Changing a nanobody against a DUF6166 protein

The target is the DUF6166 domain-containing protein of Salinirubrum litoreum, or possibly one domain of it: MYDENPTHRPPLTGYRGRYAHRHAIVERLPDRTRLSPARSRTLRTHSRGFEWGYAGSGPSQLGLAILLDYTRDEAVALDYYQAFTREVITGLDGTWELSTAEIDTVLRALGVTTPNRVTSRTAQERLDG

The starting binder is a nanobody, numbered sequentially along its chain: QVQLQESGGGLEQPGGSLRLSCATSGVTGSIGGTGWYRQAPGKQRELVATFFSTGRTYYADFVEGRFTISRDNAKNTVYLQMNGLRPEDTAVYYCHAKVRVSGSEGNVDYWGQGTQVTVSS

Predicted complex (target, then binder):
């Protein structure tokens, strides 16, 4: 399920991953809303859920989900998620936090001009446009 | 006013070492990452290494294990230890900080004035 409330949502600062009872849970920070695999799976399906710390289908799904959520750009997410997964997701371990500073830095190194999704306009304009 | 003060550049022989320092002051938000970019004449500025507030580091591929970035939190200073220097490392090295300004959306980039590193035989 896509869980976004732009009217009351504080600006995104990153993502947090953890396991609860063998289930991977990824949350947006600071508000701790859940990042669901559903939207990224609709765009390209690798796995039912998220994994990290190795190269594989679960990590690929997570890399795609984070880029899609952060950039709000399907083409950028599809073009770069494999490289992003290799550079970032494979190096995560256990419980982790990943800041937008890290995402921005890696994407820039990959040659992506990252639009600042949280400063470009009111979130409502992007959703309905 | 965020300020970045670099030091430690200079002239070295191939295979030599240099240590760059970047002291950060005037930050009213949170630093998401501090690191180094470099720019050689006629080339685009490129990332060298970053130390993130999460404790992770990121290195460009060309570093090939020769450089190590570290942070002294007590001094608000980030260091780049450069070993195995090569002529192609010759560039101006810019300290860079990515800062989340309190209450703001997005990150703001801040740059130092640059320090010259020259590697020649």
């Amino acid at each position: 399920m896509y869980d976004e409330n732009p009217t009351h949502r504080p600006p995104l600062t990153g993502y947090r991953g953890r396991y609860a009872h063998r289930h991977a849970i990824v949350e947006r920070l600071p508000d701790r809303t859940r990042l669901s695999p559903a939207r990224s799976r609709t765009l390209r399906t690798h796995s039912r859920g998220f994994e990290w710390g190795y190269a594989g289908s679960g990590p690929s799904q997570l890399g795609l989900a984070i880029l899609l959520d952060y950039t709000r750009d399907e083409a950028v997410a599809l073009d770069y998620y494999q490289a992003f997964t290799r550079e970032v997701i494979t190096g995560l371990d256990g419980t982790w936090e990943l800041s937008t500073a890290e995402i921005d830095t890696v994407l820039r190194a990959l040659g992506v001009t990252t639009p600042n999704r949280v400063t470009s306009r009111t979130a409502q304009e992007r959703l309905d446009g | 006013q965020v300020q970045l003060q670099e030091s430690g550049g200079g002239l070295e022989q191939p295979g030599g070492s240099l240590r760059l320092s970047c002291a950060t002051s005037g930050v009213t938000g949170s630093i998401g990452g501090t690191g180094w970019y470099r720019q050689a004449p006629g080339k685009q500025r490129e990332l060298v290494a970053t130390f993130f507030s999460t404790g992770r580091t990121y290195y460009a591929d060309f570093v090939e294990g020769r450089f190590t970035i570290s942070r002294d939190n007590a001094k608000n200073t980030v260091y780049l230890q450069m070993n195995g220097l090569r002529p192609e490392d010759t560039a101006v090295y810019y300290c860079h900080a990515k800062v989340r300004v309190s209450g703001s959306e997005g990150n703001v980039d801040y740059w130092g004035q640059g320090t010259q590193v020259t590697v020649s035989s």

Every structure and every verdict on binding here comes from computed predictions, not from measurement.

What does K98->Y in the binder's CDR3 do?

Prediction: It is expected to enhance affinity. The lysine rests against target A101 and D104. Tyrosine keeps that footing, extends to T105 and hydrogen-bonds to R108, which the binder's framework Y37 now touches too. A neutral ring with a hydroxyl probably suits this helix face better than a positive charge near an arginine. This variant becomes the template.

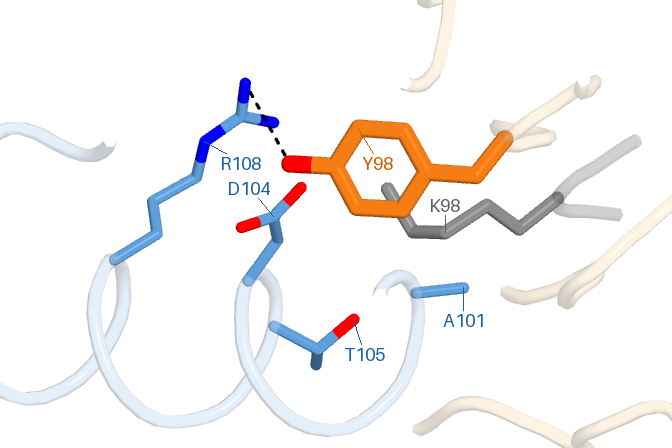
K98->Y beside target A101, D104, T105 and R108, with the old side chain gray, the new one orange and target residues blue. Throughout, dashed lines are the polar contacts of just the one model drawn; a bond that most other predictions lack is treated as absent in the text.

How does Y58->F in CDR2 fare with D109->T in CDR3?

Prediction: A large reduction in affinity is expected. Without its hydroxyl, binder residue 58 leaves target E87 and lies against T105, V106 and A109. Threonine at binder position 109 gains a backbone hydrogen bond with target T119 but gives up the salt bridge to R108. The binder's Y37 and L47 also lose their packing. The missing charge pair is a plausible cause, though the changes are not separated. The template stays.

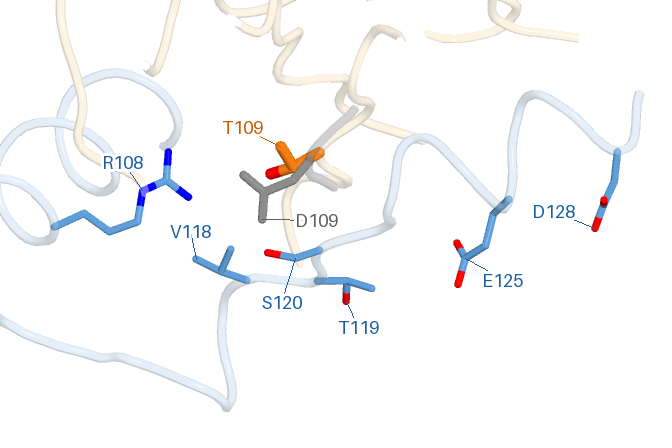
D109->T with target R108, V118, T119 and S120.

What about F52->L in CDR2 with R100->F in CDR3?

Prediction: The pair is expected to reduce affinity sharply. In the template, F52 covers target A101, E102 and T105, while the binder's R100 leans on T13 and hydrogen-bonds to T100 and the L12 backbone. The variant cannot be placed reliably on the target, so its contacts are unknown. Either the lost ring at 52 or the new one at 100 could be responsible, and neither is kept.

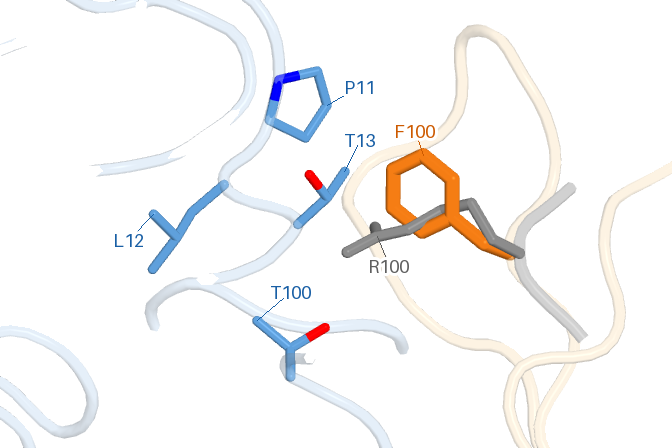
R100->F with target P11, L12, T13 and T100.

What happens with G33->A in CDR1 and D109->E in CDR3?

Prediction: Together they are expected to enhance affinity. Glutamate preserves the salt bridge to target R108, adds packing against V118 and makes a backbone hydrogen bond with T119. Alanine only grazes target A101 and T105, where glycine grazed A101, and the binder's L47 and T54 lose some packing. The longer acid may reach its partner more comfortably, or alanine may steady the loop. Both changes enter the template.

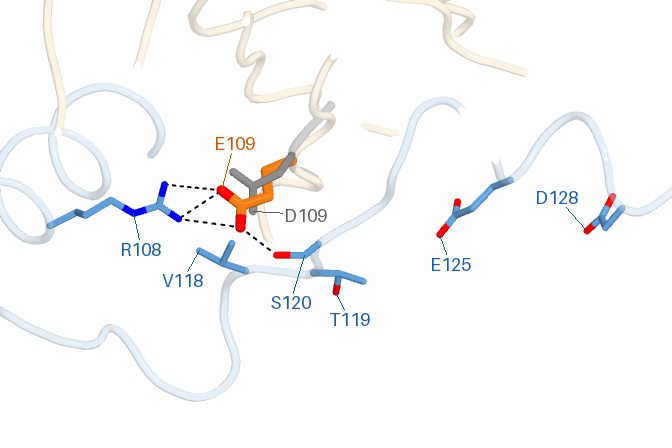
D109->E near target R108, V118, T119 and S120.

What follows from Y58->N and E109->V?

Prediction: Affinity is expected to be greatly reduced. The template's Y58 spreads over target E87, V106 and A109, and its E109 pairs with R108. Asparagine offers far less nonpolar surface, and valine has no charge. No dependable binding arrangement emerges, and the loss cannot be assigned to one change. The template is retained.

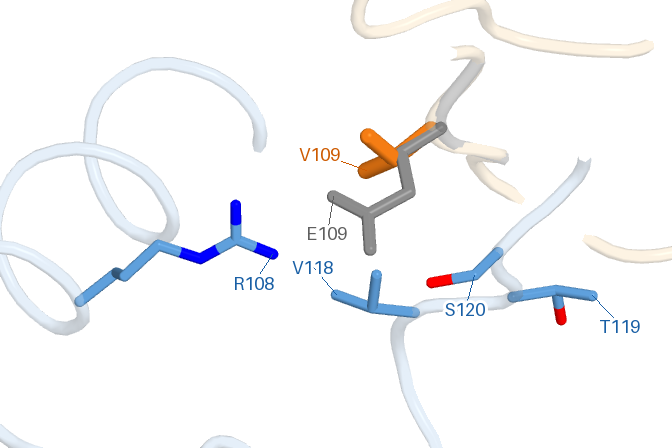
E109->V, laid onto the template's pose, with target R108, V118, T119 and S120.

What does F52->N do on its own?

Prediction: It is expected to reduce affinity severely. F52 lies against target E102 and T105, and with asparagine the binder finds no convincing position. This single change suggests that the spot needs a broad nonpolar face, which a small amide cannot supply. F52 stays.

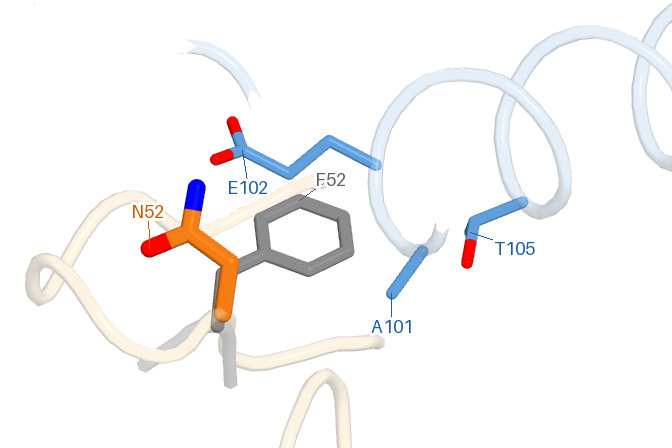
F52->N, overlaid on the template's pose, with target A101, E102 and T105.

How does H96->W at the base of CDR3 turn out?

Prediction: A steep reduction in affinity is expected. Histidine just brushes target R108, and tryptophan brushes R108 and T105. These light contacts do not explain the result, though the larger ring might crowd neighboring binder residues. The template keeps H96.

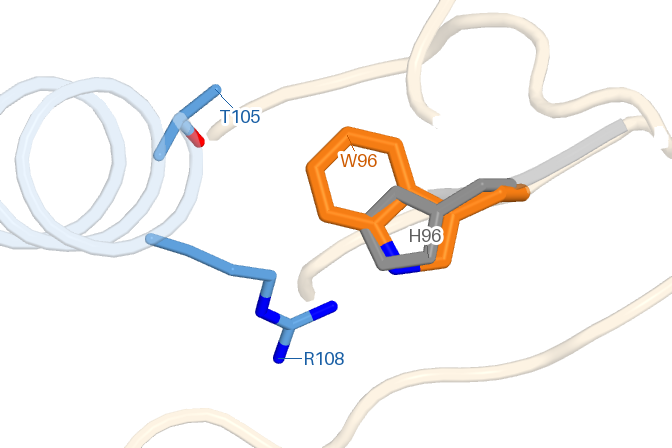
H96->W beside target T105 and R108.

What comes of R56->H in CDR2 with S104->V in CDR3?

Prediction: This variant is expected to reduce affinity. The binder's R56 forms a salt bridge with target E102 and hydrogen-bonds to the E97 backbone. Histidine, shorter and mostly neutral, hydrogen-bonds to E102 but loses both the bridge and the link to E97. Serine at binder position 104 skims target P11, whereas valine makes no lasting contact. The arginine seems the likelier loss, although it is not tested alone. Neither change is adopted.

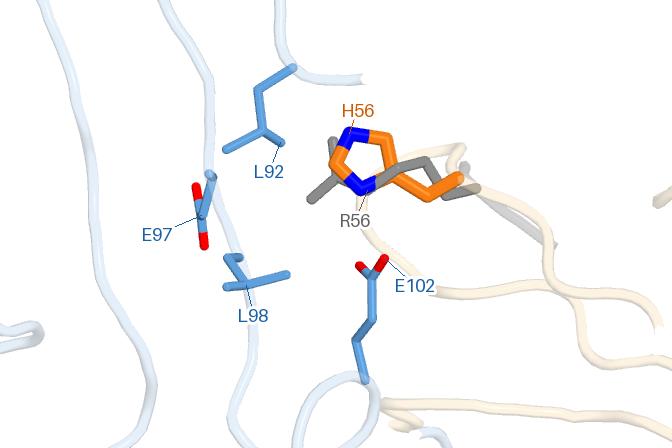
R56->H among target L92, E97, L98 and E102.

What is the effect of T50->S and T54->S in CDR2?

Prediction: The pair is expected to enhance affinity. Each change removes a methyl group and keeps a hydroxyl. Binder residue 50 still only grazes target T105, and residue 54 still hydrogen-bonds to E102, so the contacts offer no explanation for the gain. The variant becomes the template.

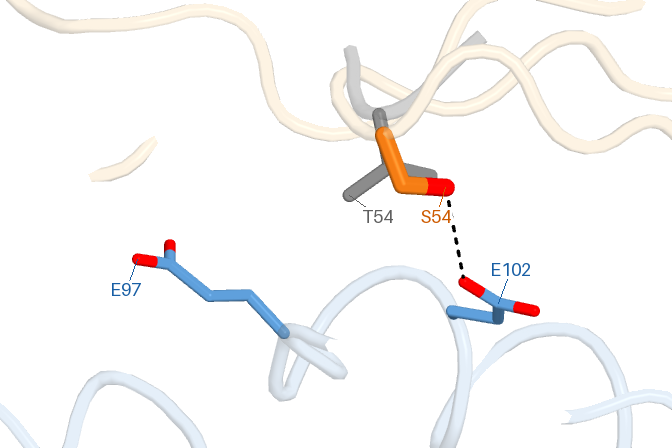
T54->S with target E97 and E102.

How do Y58->R and Y98->D perform together?

Prediction: They are expected to reduce affinity. Arginine at binder position 58 gains a salt bridge to target E87 but no longer covers A109. The template's Y98 rests on target A101, D104 and R117; aspartate pairs with R117 but sits close to the like-charged D104. The binder's S54 also loses its bond to target E102. The new salt bridges apparently do not make up for the lost rings and added repulsion. Both tyrosines stay.

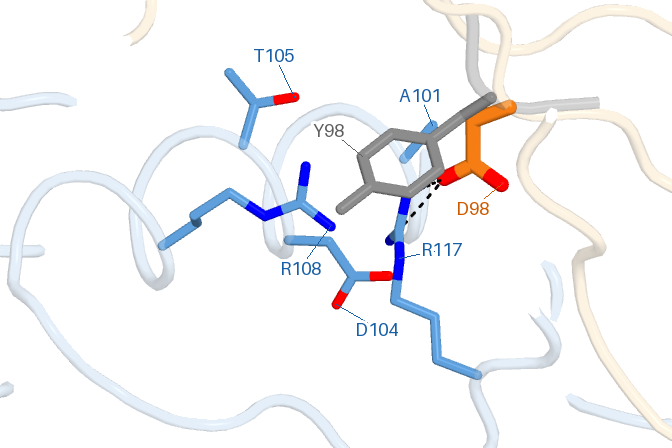
Y98->D with target A101, D104, T105, R108 and R117.

What does R100->L do?

Prediction: Affinity is expected to stay about the same. Leucine keeps the packing against target T13 but cannot make arginine's hydrogen bonds to T100 and the L12 backbone. Those bonds therefore seem dispensable, and losing them is unlikely to explain the earlier result with F52->L and R100->F. The template keeps R100.

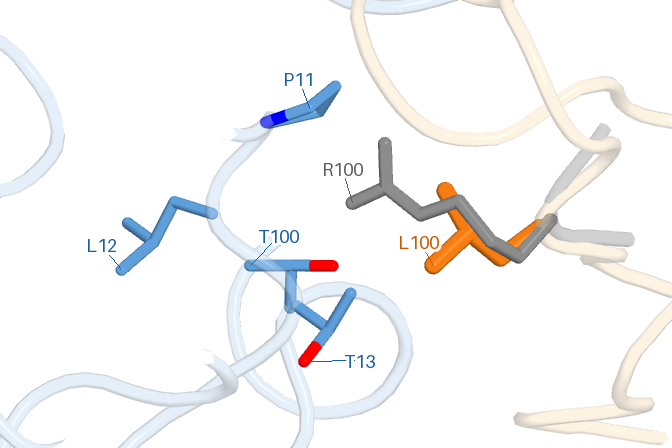
R100->L near target P11, L12, T13 and T100.

What about S50->Y with Y58->F?

Prediction: The combination is expected to reduce affinity. Tyrosine at binder position 50 presses against target T105, which serine only skims, and F58 covers the same target E87, V106 and A109 as Y58. The contacts show no obvious loss. Crowding at 50 or the missing hydroxyl at 58 could be responsible. The template is unchanged.

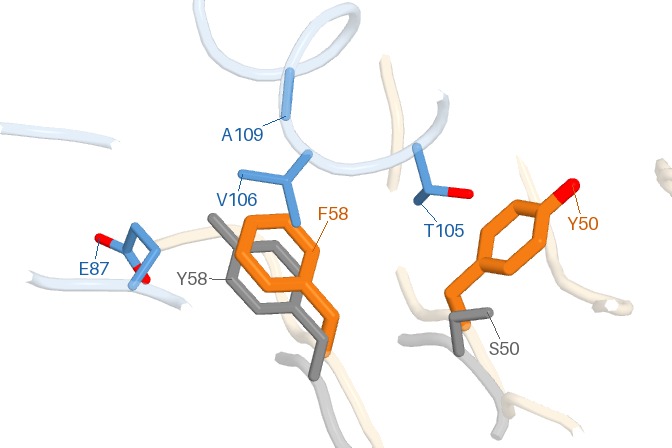
Y58->F and S50->Y with target E87, T105, V106 and A109.

What results from S54->E with S104->Y?

Prediction: Little change in affinity is expected. Glutamate at binder position 54 lies along target E97, L98 and S99 and hydrogen-bonds to S99, but trades serine's bond to E102 for a like-charge encounter. Tyrosine at binder position 104 reaches target V118 and A123, while the binder's R100 loses its hold on T13 and T100. Gains and losses may cancel, and the template stands.

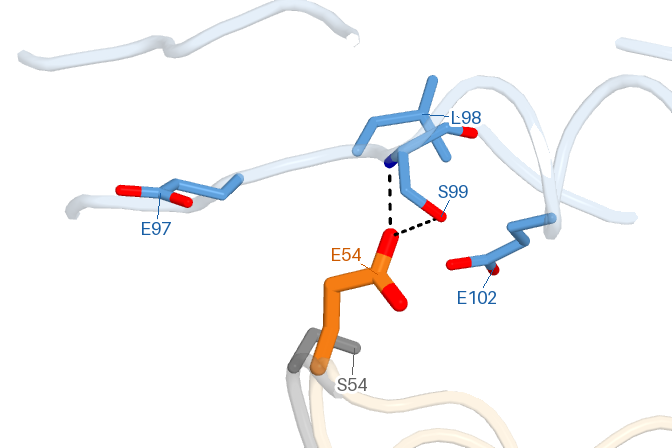
S54->E beside target E97, L98, S99 and E102.

How does CDR3 respond to R100->N and G106->S?

Prediction: The pair is expected to leave affinity roughly unchanged. Asparagine loses arginine's hydrogen bonds and only brushes target T13. Serine hydrogen-bonds to the backbone of target N116, which glycine merely grazes. The new bond may compensate, but the leucine variant already suggests that arginine is not essential. Neither change is carried forward.

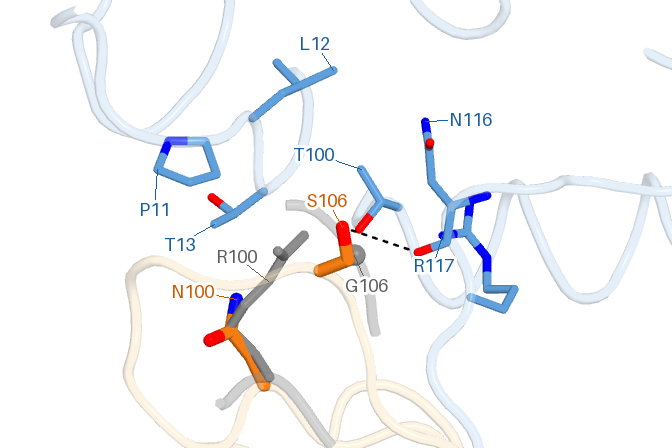
R100->N and G106->S with target P11, L12, T13, T100, N116 and R117.

What happens with S104->G and E105->L in CDR3?

Prediction: No appreciable change in affinity is expected, although the binder shifts on the target. Glycine skims target P11 as serine does. Glutamate lightly touches target P11 and N116, and leucine P11, T119 and S120. This stretch of the loop seems to contribute little, and the template stays.

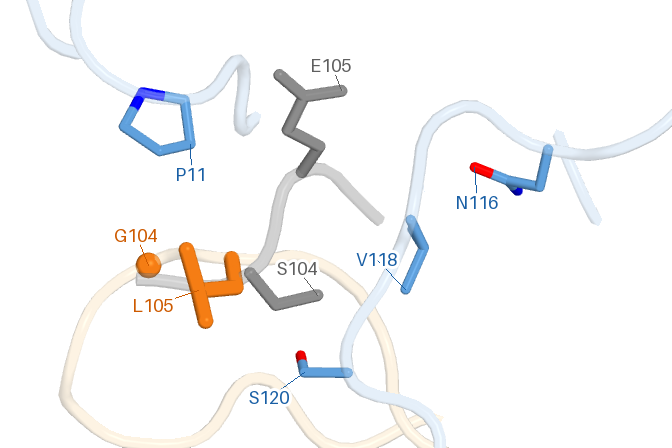
E105->L and S104->G near target P11, N116, V118 and S120.

The best design overall carries G33->A, T50->S, T54->S, K98->Y and D109->E. It has a confidently modelled interface and is expected to enhance affinity greatly over the start: QVQLQESGGGLEQPGGSLRLSCATSGVTGSIGATGWYRQAPGKQRELVASFFSSGRTYYADFVEGRFTISRDNAKNTVYLQMNGLRPEDTAVYYCHAYVRVSGSEGNVEYWGQGTQVTVSS

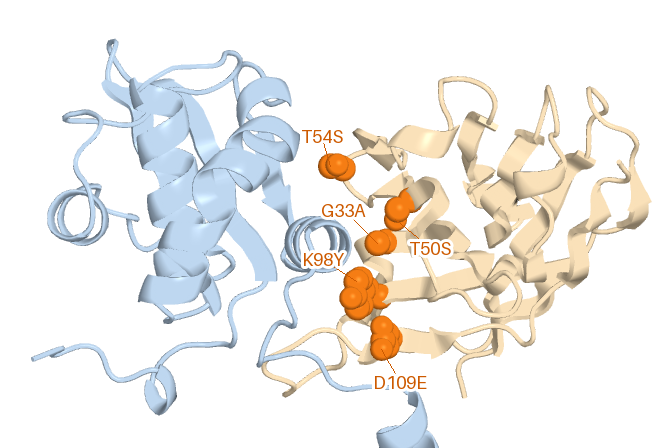
The final complex, with the target pale blue, the binder pale orange and side chains that differ from the start as orange spheres.

What does this target want from a binder?

The predictions favor aromatic cover along the target helix from T100 to A109, with matching charges beside it. On the binder, that means phenylalanine at 52 against target E102 and T105, tyrosine at 98 against A101 and D104, and tyrosine at 58 over E87, V106 and A109. They also favor arginine at binder position 56 for target E102, and an acid at 109 for target R108. Support for 52 and 98 comes from single changes, while that for 56, 58 and 109 comes from pairs.

The favored design has small residues at binder positions 33, 50 and 54. Its Y37, L47 and N107 also contact the target helix but are never varied. Binder position 100 tolerates leucine or asparagine, and 104 to 106 appear permissive.

The predictions argue against a small polar residue at binder position 52 and tryptophan at 96. Less certainly, they disfavor bulk at 50, an acid at 98, replacing Y58, and removing the charge at 56 or 109.